The target was the ATP synthase epsilon chain from Hyphomicrobiales.

Target sequence: MAQAFSFELVSPERLVLSESCTSVVVPGLDGFFTVLKDHSPVIASISPGVLEAEMEDGSKRDIYVRGGFADVANSGLKVLVEQALPIDELDHDKVAQLIKDAEEDVADAQSDDVRNEADLRLSRLHKLQAAVSK

Starting minibinder sequence: SDNYDIIPLSEEELRRLHKDLRAAVKEAFTSPEFDIELVIRLFYAYVAGFRGGRKSLKEGEEVVFEVKGEPYAVVKRDGKPKLFRARPKQ

Folding the sequences together gives this model.
Amino acid sequence: MAQAFSFELVSPERLVLSESCTSVVVPGLDGFFTVLKDHSPVIASISPGVLEAEMEDGSKRDIYVRGGFADVANSGLKVLVEQALPIDELDHDKVAQLIKDAEEDVADAQSDDVRNEADLRLSRLHKLQAAVSK
Amino acid sequence: SDNYDIIPLSEEELRRLHKDLRAAVKEAFTSPEFDIELVIRLFYAYVAGFRGGRKSLKEGEEVVFEVKGEPYAVVKRDGKPKLFRARPKQ
Repeated sequence: MAQAFSFELVSPERLVLSESCTSVVVPGLDGFFTVLKDHSPVIASISPGVLEAEMEDGSKRDIYVRGGFADVANSGLKVLVEQALPIDELDHDKVAQLIKDAEEDVADAQSDDVRNEADLRLSRLHKLQAAVSK
Repeated sequence: SDNYDIIPLSEEELRRLHKDLRAAVKEAFTSPEFDIELVIRLFYAYVAGFRGGRKSLKEGEEVVFEVKGEPYAVVKRDGKPKLFRARPKQ
């Protein structure tokens, strides 16, 4: 039986989730990693992508996230991101707007670091678009 | 706002605020005494003010925050978020 831990997901406007989970797959910049109860402490940067959480009750949440950090601690997992959008709430038009926003960010970028982040985000949104279209 | 005068920031002051606000967000987020309302307020200000917050801030919305004991505000003007120093009214 999987053990539970606290998971909090925070965006600029609100606390998106605050629930007990049995696992969370986090899209880290160095690759996806899985958080289980008693995971070693780590702070990781978030890559644009889909966070996958399995709740204590067995339900699953898939959430598009970008622009932030994951803090794995003894008290649980906290994730702070610039954008968090449940996949259930995304449709083709919403994803197309996210792509348009990312394209504009690439065009407007004032540094290589900003442009590289926006390029990565754009690439990941194209993958998301293909998945939502199916 | 009714409680604050809004004062323009120079480009040098904006660059300093950018660094200090980002650091304040990280410190609040990673603090053992995690204060979610502080984290949300600082992060919202950071995203709106420095991360191209086209969708983070409603027209006319004002978010007041503190960095190193100094109050600031982010306000949407002419469709764009702008950062100001906030000075309490007497």

All structures and binding outcomes described here were predicted by computation, and none was measured.

## Round 1

The binder changes F43L and K55Y scored below the starting design, which remained the incumbent. Phe43, in helix 2, had rested against target Pro12, Leu80, Val81 and Glu82, while loop residue Lys55 had formed a salt bridge with target Asp101. The variant could not be placed reliably on the target, and the effects of the two changes could not be separated.

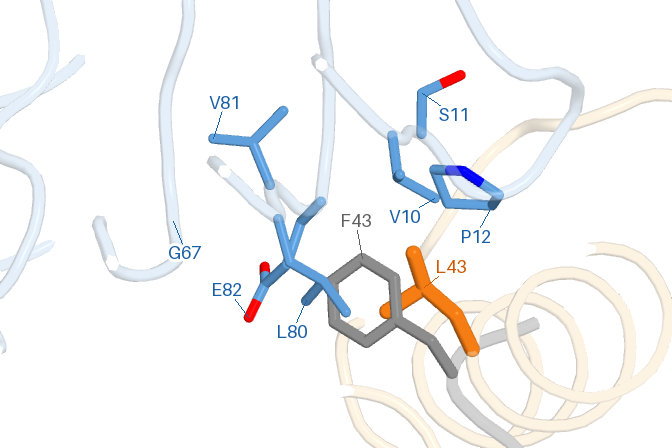
F43L near target Pro12, Leu80, Val81 and Glu82, with the old side chain in gray, the new one in orange and target residues in blue. The close-ups each come from a single predicted structure, whose polar contacts are dashed; the text follows the consensus of the predictions, so the two can differ.

## Round 2

R51Y alone was predicted to bind more weakly and was dropped. The binder's loop arginine had formed a salt bridge with target Glu82. No dependable arrangement emerged for the variant, plausibly because neutral tyrosine cannot supply that charge pairing.

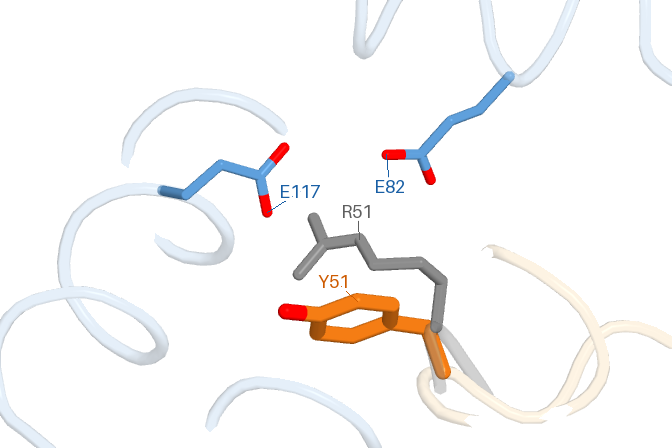
R51Y, overlaid on the earlier pose, beside target Glu82 and Glu117.

## Round 3

F34Y with L83V scored above the incumbent, and both were carried forward. Loop residue Tyr34 kept the phenylalanine's contact with target Lys78 and added a hydrogen bond to target Glu8. Binder position 83, in strand 4, had no persistent target contact in either form, so the new hydroxyl was the likelier source of the gain.

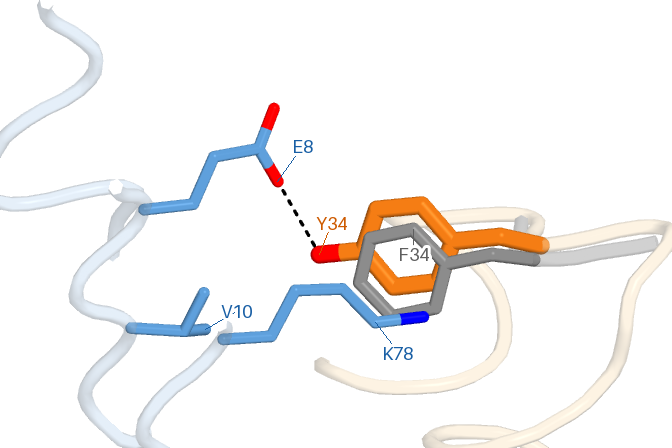
F34Y with target Glu8, Val10 and Lys78.

## Round 4

The calculation disfavored E27D with Y34F. Binder position 27, in helix 1, did not steadily engage the target before or after. Phe34 still met target Lys78 but lacked the bond to Glu8, again suggesting that the hydroxyl mattered. Elsewhere, binder Arg22 reached target Phe69, and binder Arg51 lost its packing against target Glu82.

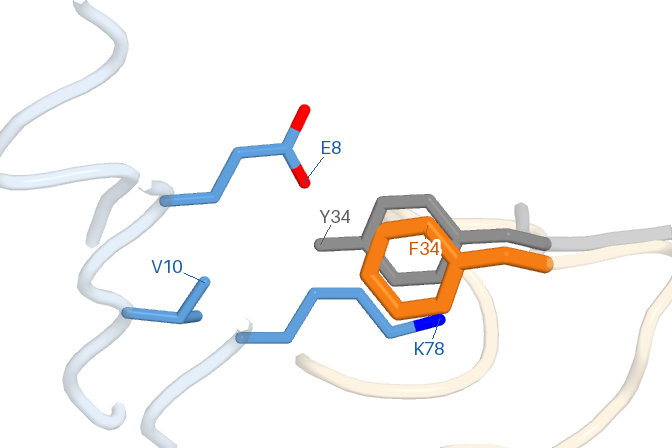
Y34F beside target Glu8, Val10 and Lys78.

## Round 5

I36G with R51I gave a far poorer predicted binder. Ile36, in helix 2, had touched target Leu15, and Arg51 had paired with target Glu82. The variant's placement was uncertain. Glycine removes a side chain and tends to destabilize helices, while isoleucine removes the charge, so either change could have been costly.

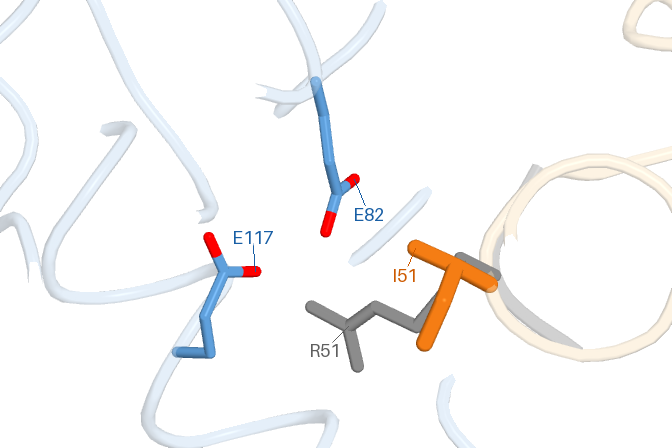
R51I, superimposed on the earlier pose, with target Glu82 and Glu117.

## Round 6

Y34W with K55E scored about level with the incumbent, which was retained. Trp34 preserved the hydrogen bond to target Glu8 and lay against Val10 and Lys78. Glu55 replaced the salt bridge to target Asp101 with a close approach of like charges. New links, from binder Ser31 to target Lys78 and binder Arg54 to target Asp105, may have offset that repulsion and some packing lost elsewhere.

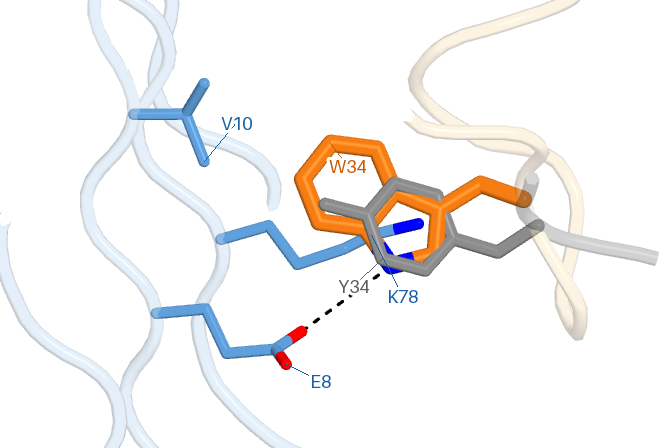
Y34W among target Glu8, Val10 and Lys78.

## Round 7

I40A and F43Y, both in helix 2, were together inferior by the score. Ile40 had leaned on target Val10 and Arg14, whereas alanine only grazed the stretch from Ser11 to Arg14. Binder Tyr43 kept the ring's contacts and added a hydrogen bond to the backbone of target Gly67. Lost bulk at position 40 may have outweighed that bond.

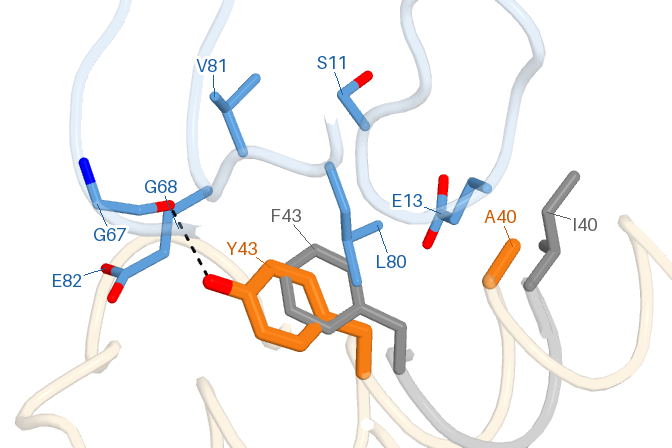
F43Y and I40A with target Ser11, Glu13, Gly67, Leu80 and Glu82.

## Round 8

K58R left predicted binding essentially unchanged and was not adopted. The binder's loop lysine had only brushed target Glu13, and arginine made no lasting contact, consistent with a peripheral position.

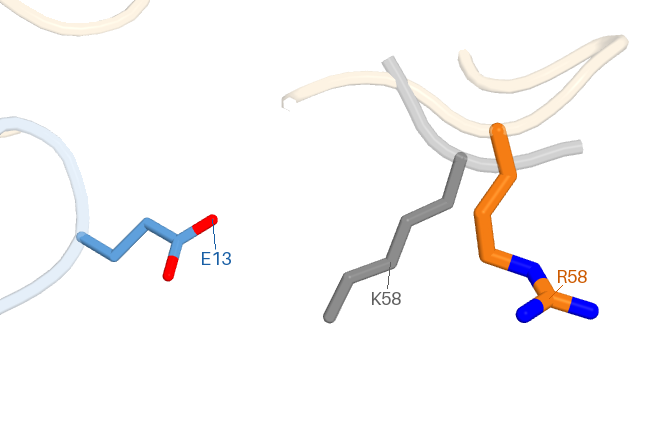
K58R near target Glu13.

## Round 9

F43N was predicted to bind more tightly and became part of the incumbent. Asparagine gave up the ring's packing against target Pro12, Val81 and Glu82, stayed against Leu80 and formed a hydrogen bond to the Val81 backbone. A small amide apparently suited this target strand better than a nonpolar ring. Binder Arg54 also gained a salt bridge to target Asp105, while binder Phe29 lost contact with target Asp71.

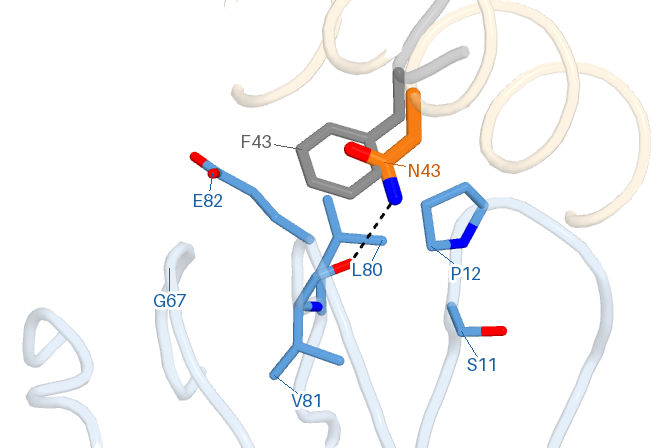
F43N with target Pro12, Leu80, Val81 and Glu82.

## Round 10

V39E with V47K scored far below the incumbent. In binder helix 2, Val39 had contacted target Leu80, and Val47 had contacted target Pro12 and Glu82. The modelled complex was too uncertain to read, but long, charged side chains were probably ill suited to sites beside leucine and proline.

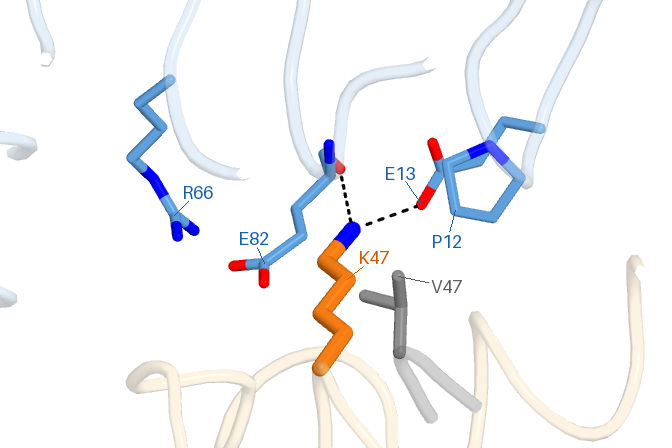
V47K near target Pro12, Glu13, Arg66 and Glu82.

## Round 11

Y34E combined with I36Y made a poorer predicted binder. Glu34 lost the tyrosine's contacts and brought a negative charge close to target Glu8. Tyr36 kept the isoleucine's contact with target Val10 and made its own hydrogen bond to Glu8, which seemingly did not compensate. Binder Ile40 also parted from target Val10, which binder Phe29 now reached.

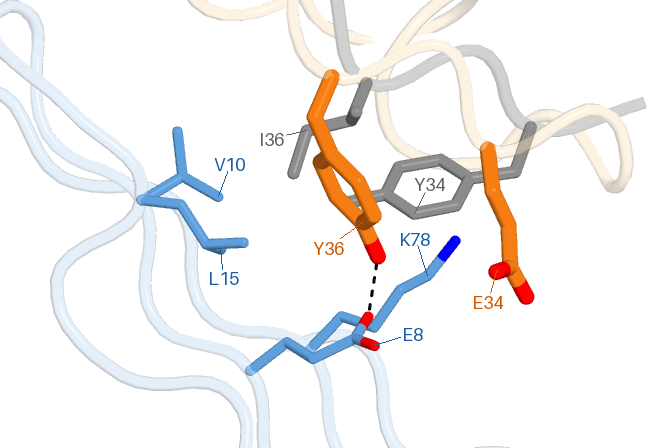
I36Y and Y34E with target Glu8, Val10, Leu15 and Lys78.

## Round 12

The single change T30N was strongly disfavored by the calculation. Thr30, in helix 1, had sat against target Asp71, whereas asparagine only skimmed Ile43, Phe69 and Asp71. Binder Ile40 also lost contact with target Val10. The compact, branched shape of threonine may have provided a fit that polarity alone could not.

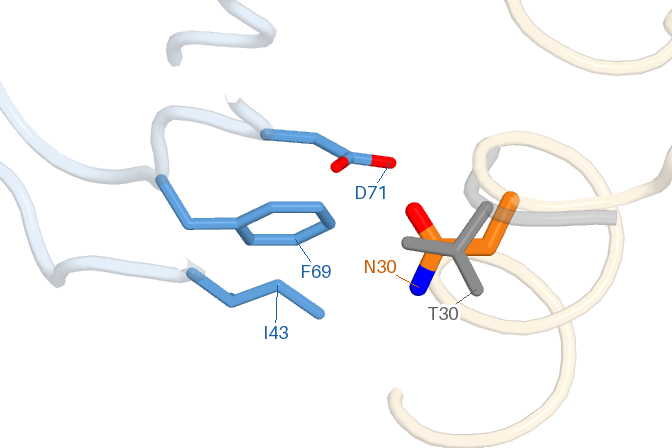
T30N beside target Ile43, Phe69 and Asp71.

## Round 13

With I40L and V47I, the design was predicted to bind much more weakly. Leu40 kept target Arg14 but exchanged Val10 for Glu13, while binder Ile47 retained the valine's partners. Binder Asn43 lost its bond to the target Val81 backbone, and binder Arg54 its bridge to target Asp105. Although conservative, the changes may have altered how helix 2 was seated.

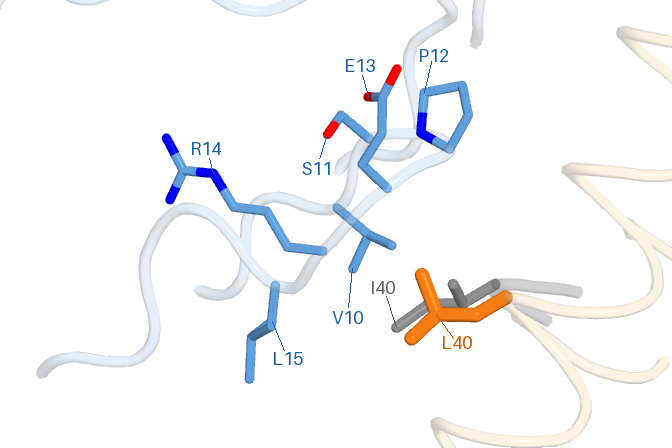
I40L along the target segment from Val10 to Leu15.

## Round 14

Y34F with Y44M scored below the incumbent. Removing the hydroxyl at binder position 34 again removed the bond to target Glu8. Met44, in helix 2, kept the tyrosine's contact with target Pro12 and added Glu13, while binder Ile40 lost target Val10. The result agreed with round 4, although a cost from methionine could not be excluded.

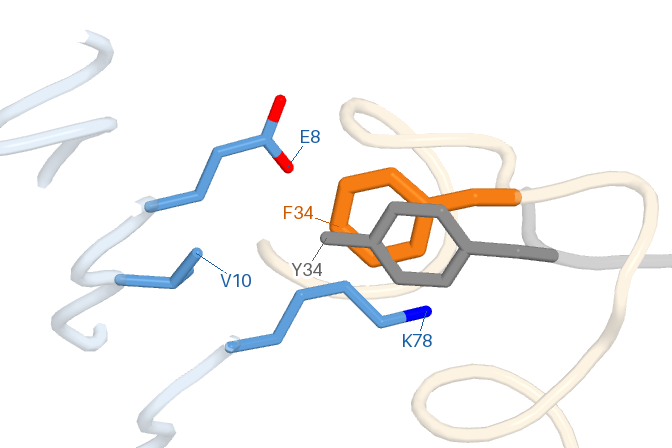
Y34F with target Glu8, Val10 and Lys78.

## Round 15

F29I alone was far inferior by the score. Phe29, in helix 1, had spanned target Phe69, Lys78, Val79 and Leu80, with a backbone hydrogen bond to Lys78. Isoleucine lost that bond and the Val79 contact, and binder Ile40 lost target Val10. Although binder Val25 now touched target Leu80, the broad aromatic ring appeared to cover this surface much better.

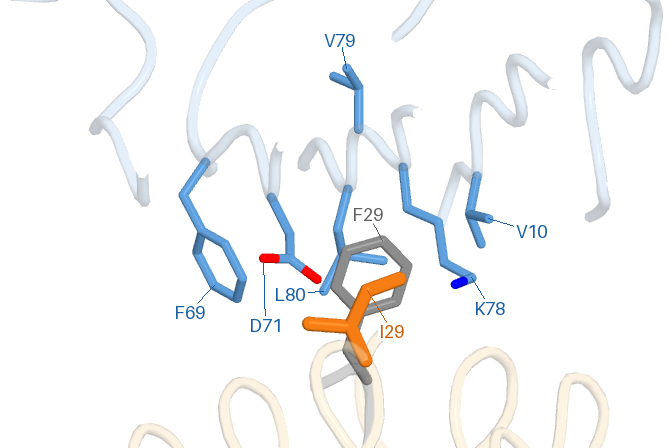
F29I among target Phe69, Asp71, Lys78, Val79 and Leu80.

## Round 16

I36R with S56L scored far above the incumbent and replaced it. Arg36 kept the isoleucine's contact with target Val10, reached Leu15 and formed a salt bridge with Glu8. In the binder's loop, Leu56 settled against target Pro12 and Glu13, where serine had made no stable contact. Both changes plausibly helped, but neither was tested alone. Binder Phe29 and Thr30 also gained contacts with target Asp71 and Ile43, respectively, and binder Arg51 added a backbone hydrogen bond to target Arg66.

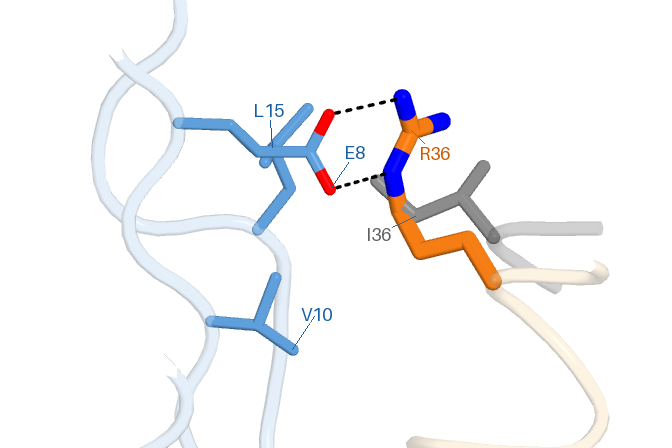
I36R with target Glu8, Val10 and Leu15.

## Round 17

T30L with V47R was a much poorer predicted binder than the new incumbent. Leu30 still met target Ile43 and Asp71. Arg47 kept the valine's partners and bonded to the target Glu82 backbone, but brought positive charge near target Arg66. Binder Arg54 lost its bridge to target Asp105, and binder Leu56 lost target Pro12. Repulsion or crowding at position 47 was a plausible cause, though Leu30 may have contributed.

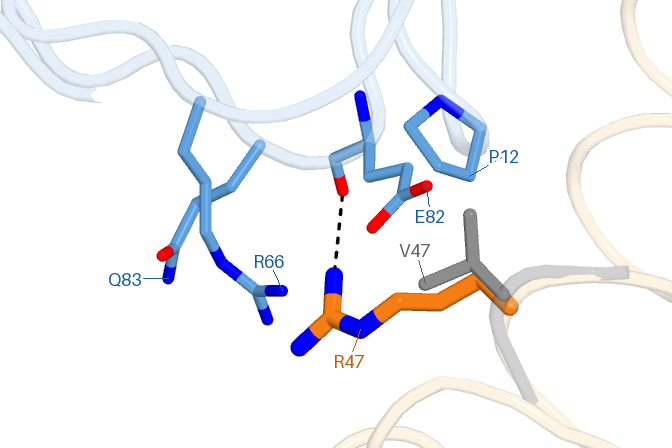
V47R near target Pro12, Arg66, Glu82 and Gln83.

## Round 18

The calculation strongly disfavored V39F. Phenylalanine contacted target Leu80 as valine had, but binder Tyr34 lost target Glu8 and Lys78, and binder Asn43 lost its bond to the target Val81 backbone. The larger ring probably wedged its neighbors away from their partners.

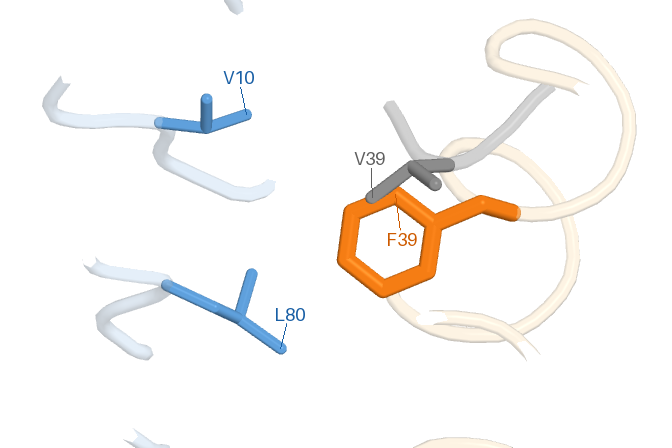
V39F beside target Val10 and Leu80.

## Round 19

R36W with R51K was predicted to bind far more weakly, and the incumbent stood. Trp36 retained only target Leu15, giving up Val10 and the Glu8 salt bridge. Binder Lys51 preserved the arginine's packing and its backbone bond to target Arg66, but its salt bridge moved from target Glu82 to Glu117. The loss of either original charge pair could have contributed.

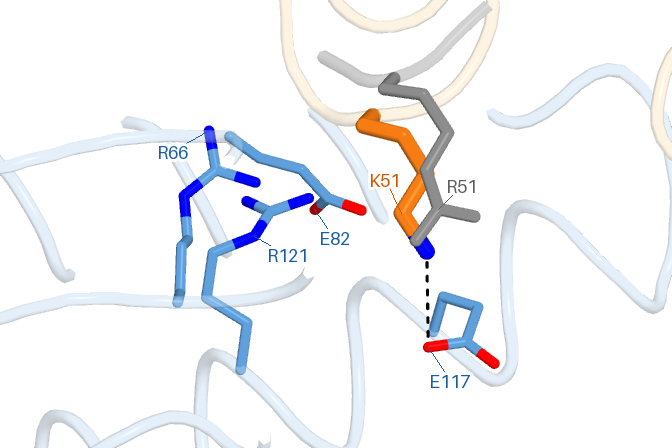
R51K with target Arg66, Glu82, Glu117 and Arg121.

## Final design

The best design of the series was that of round 16. It carried F34Y, I36R, F43N, S56L and L83V and scored far above the start.

Final sequence: SDNYDIIPLSEEELRRLHKDLRAAVKEAFTSPEYDRELVIRLNYAYVAGFRGGRKLLKEGEEVVFEVKGEPYAVVKRDGKPKVFRARPKQ

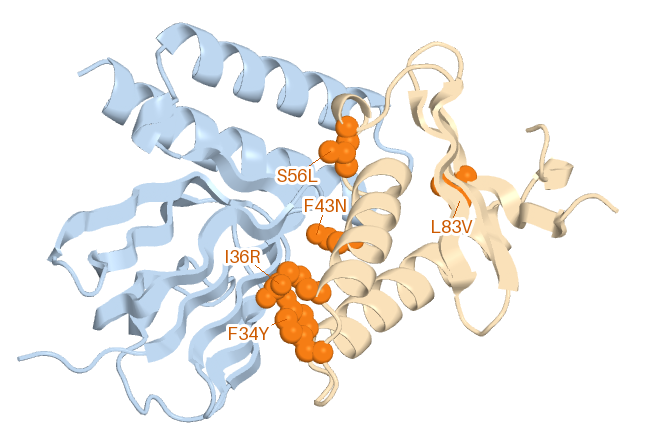
The final complex, with the target in pale blue, the binder in pale orange and side chains that differ from the start as orange spheres.

## What the predictions favored

Against the target's strands, the predictions favored an aromatic ring at binder position 29, threonine at 30, a compact hydrophobic residue at 39 and asparagine at 43, bonded to the target Val81 backbone. Each preference rested on a single change. Paired changes further pointed to an aromatic hydrogen-bond donor at 34 and arginine at 36, both facing target Glu8, and to binder Ile40, Tyr44, Val47 and Leu56 along the target segment from Val10 to Arg14.

Toward the target's acidic residues, the preferred design presented a basic loop. Binder Arg51 paired with target Glu82, and every variant replacing it scored lower. Binder Arg54 and Lys55 bridged to the target helix bearing Asp101, Glu104, Asp105 and Asp108, although Arg54 was never varied and one variant tolerated charge reversal at 55.

The calculations argued against extra bulk at binder position 39 and against removing the ring at 29. Less directly, they disfavored charge at 39 or 47, an acid at 34 beside target Glu8, and a shortened or differently branched side chain at 40.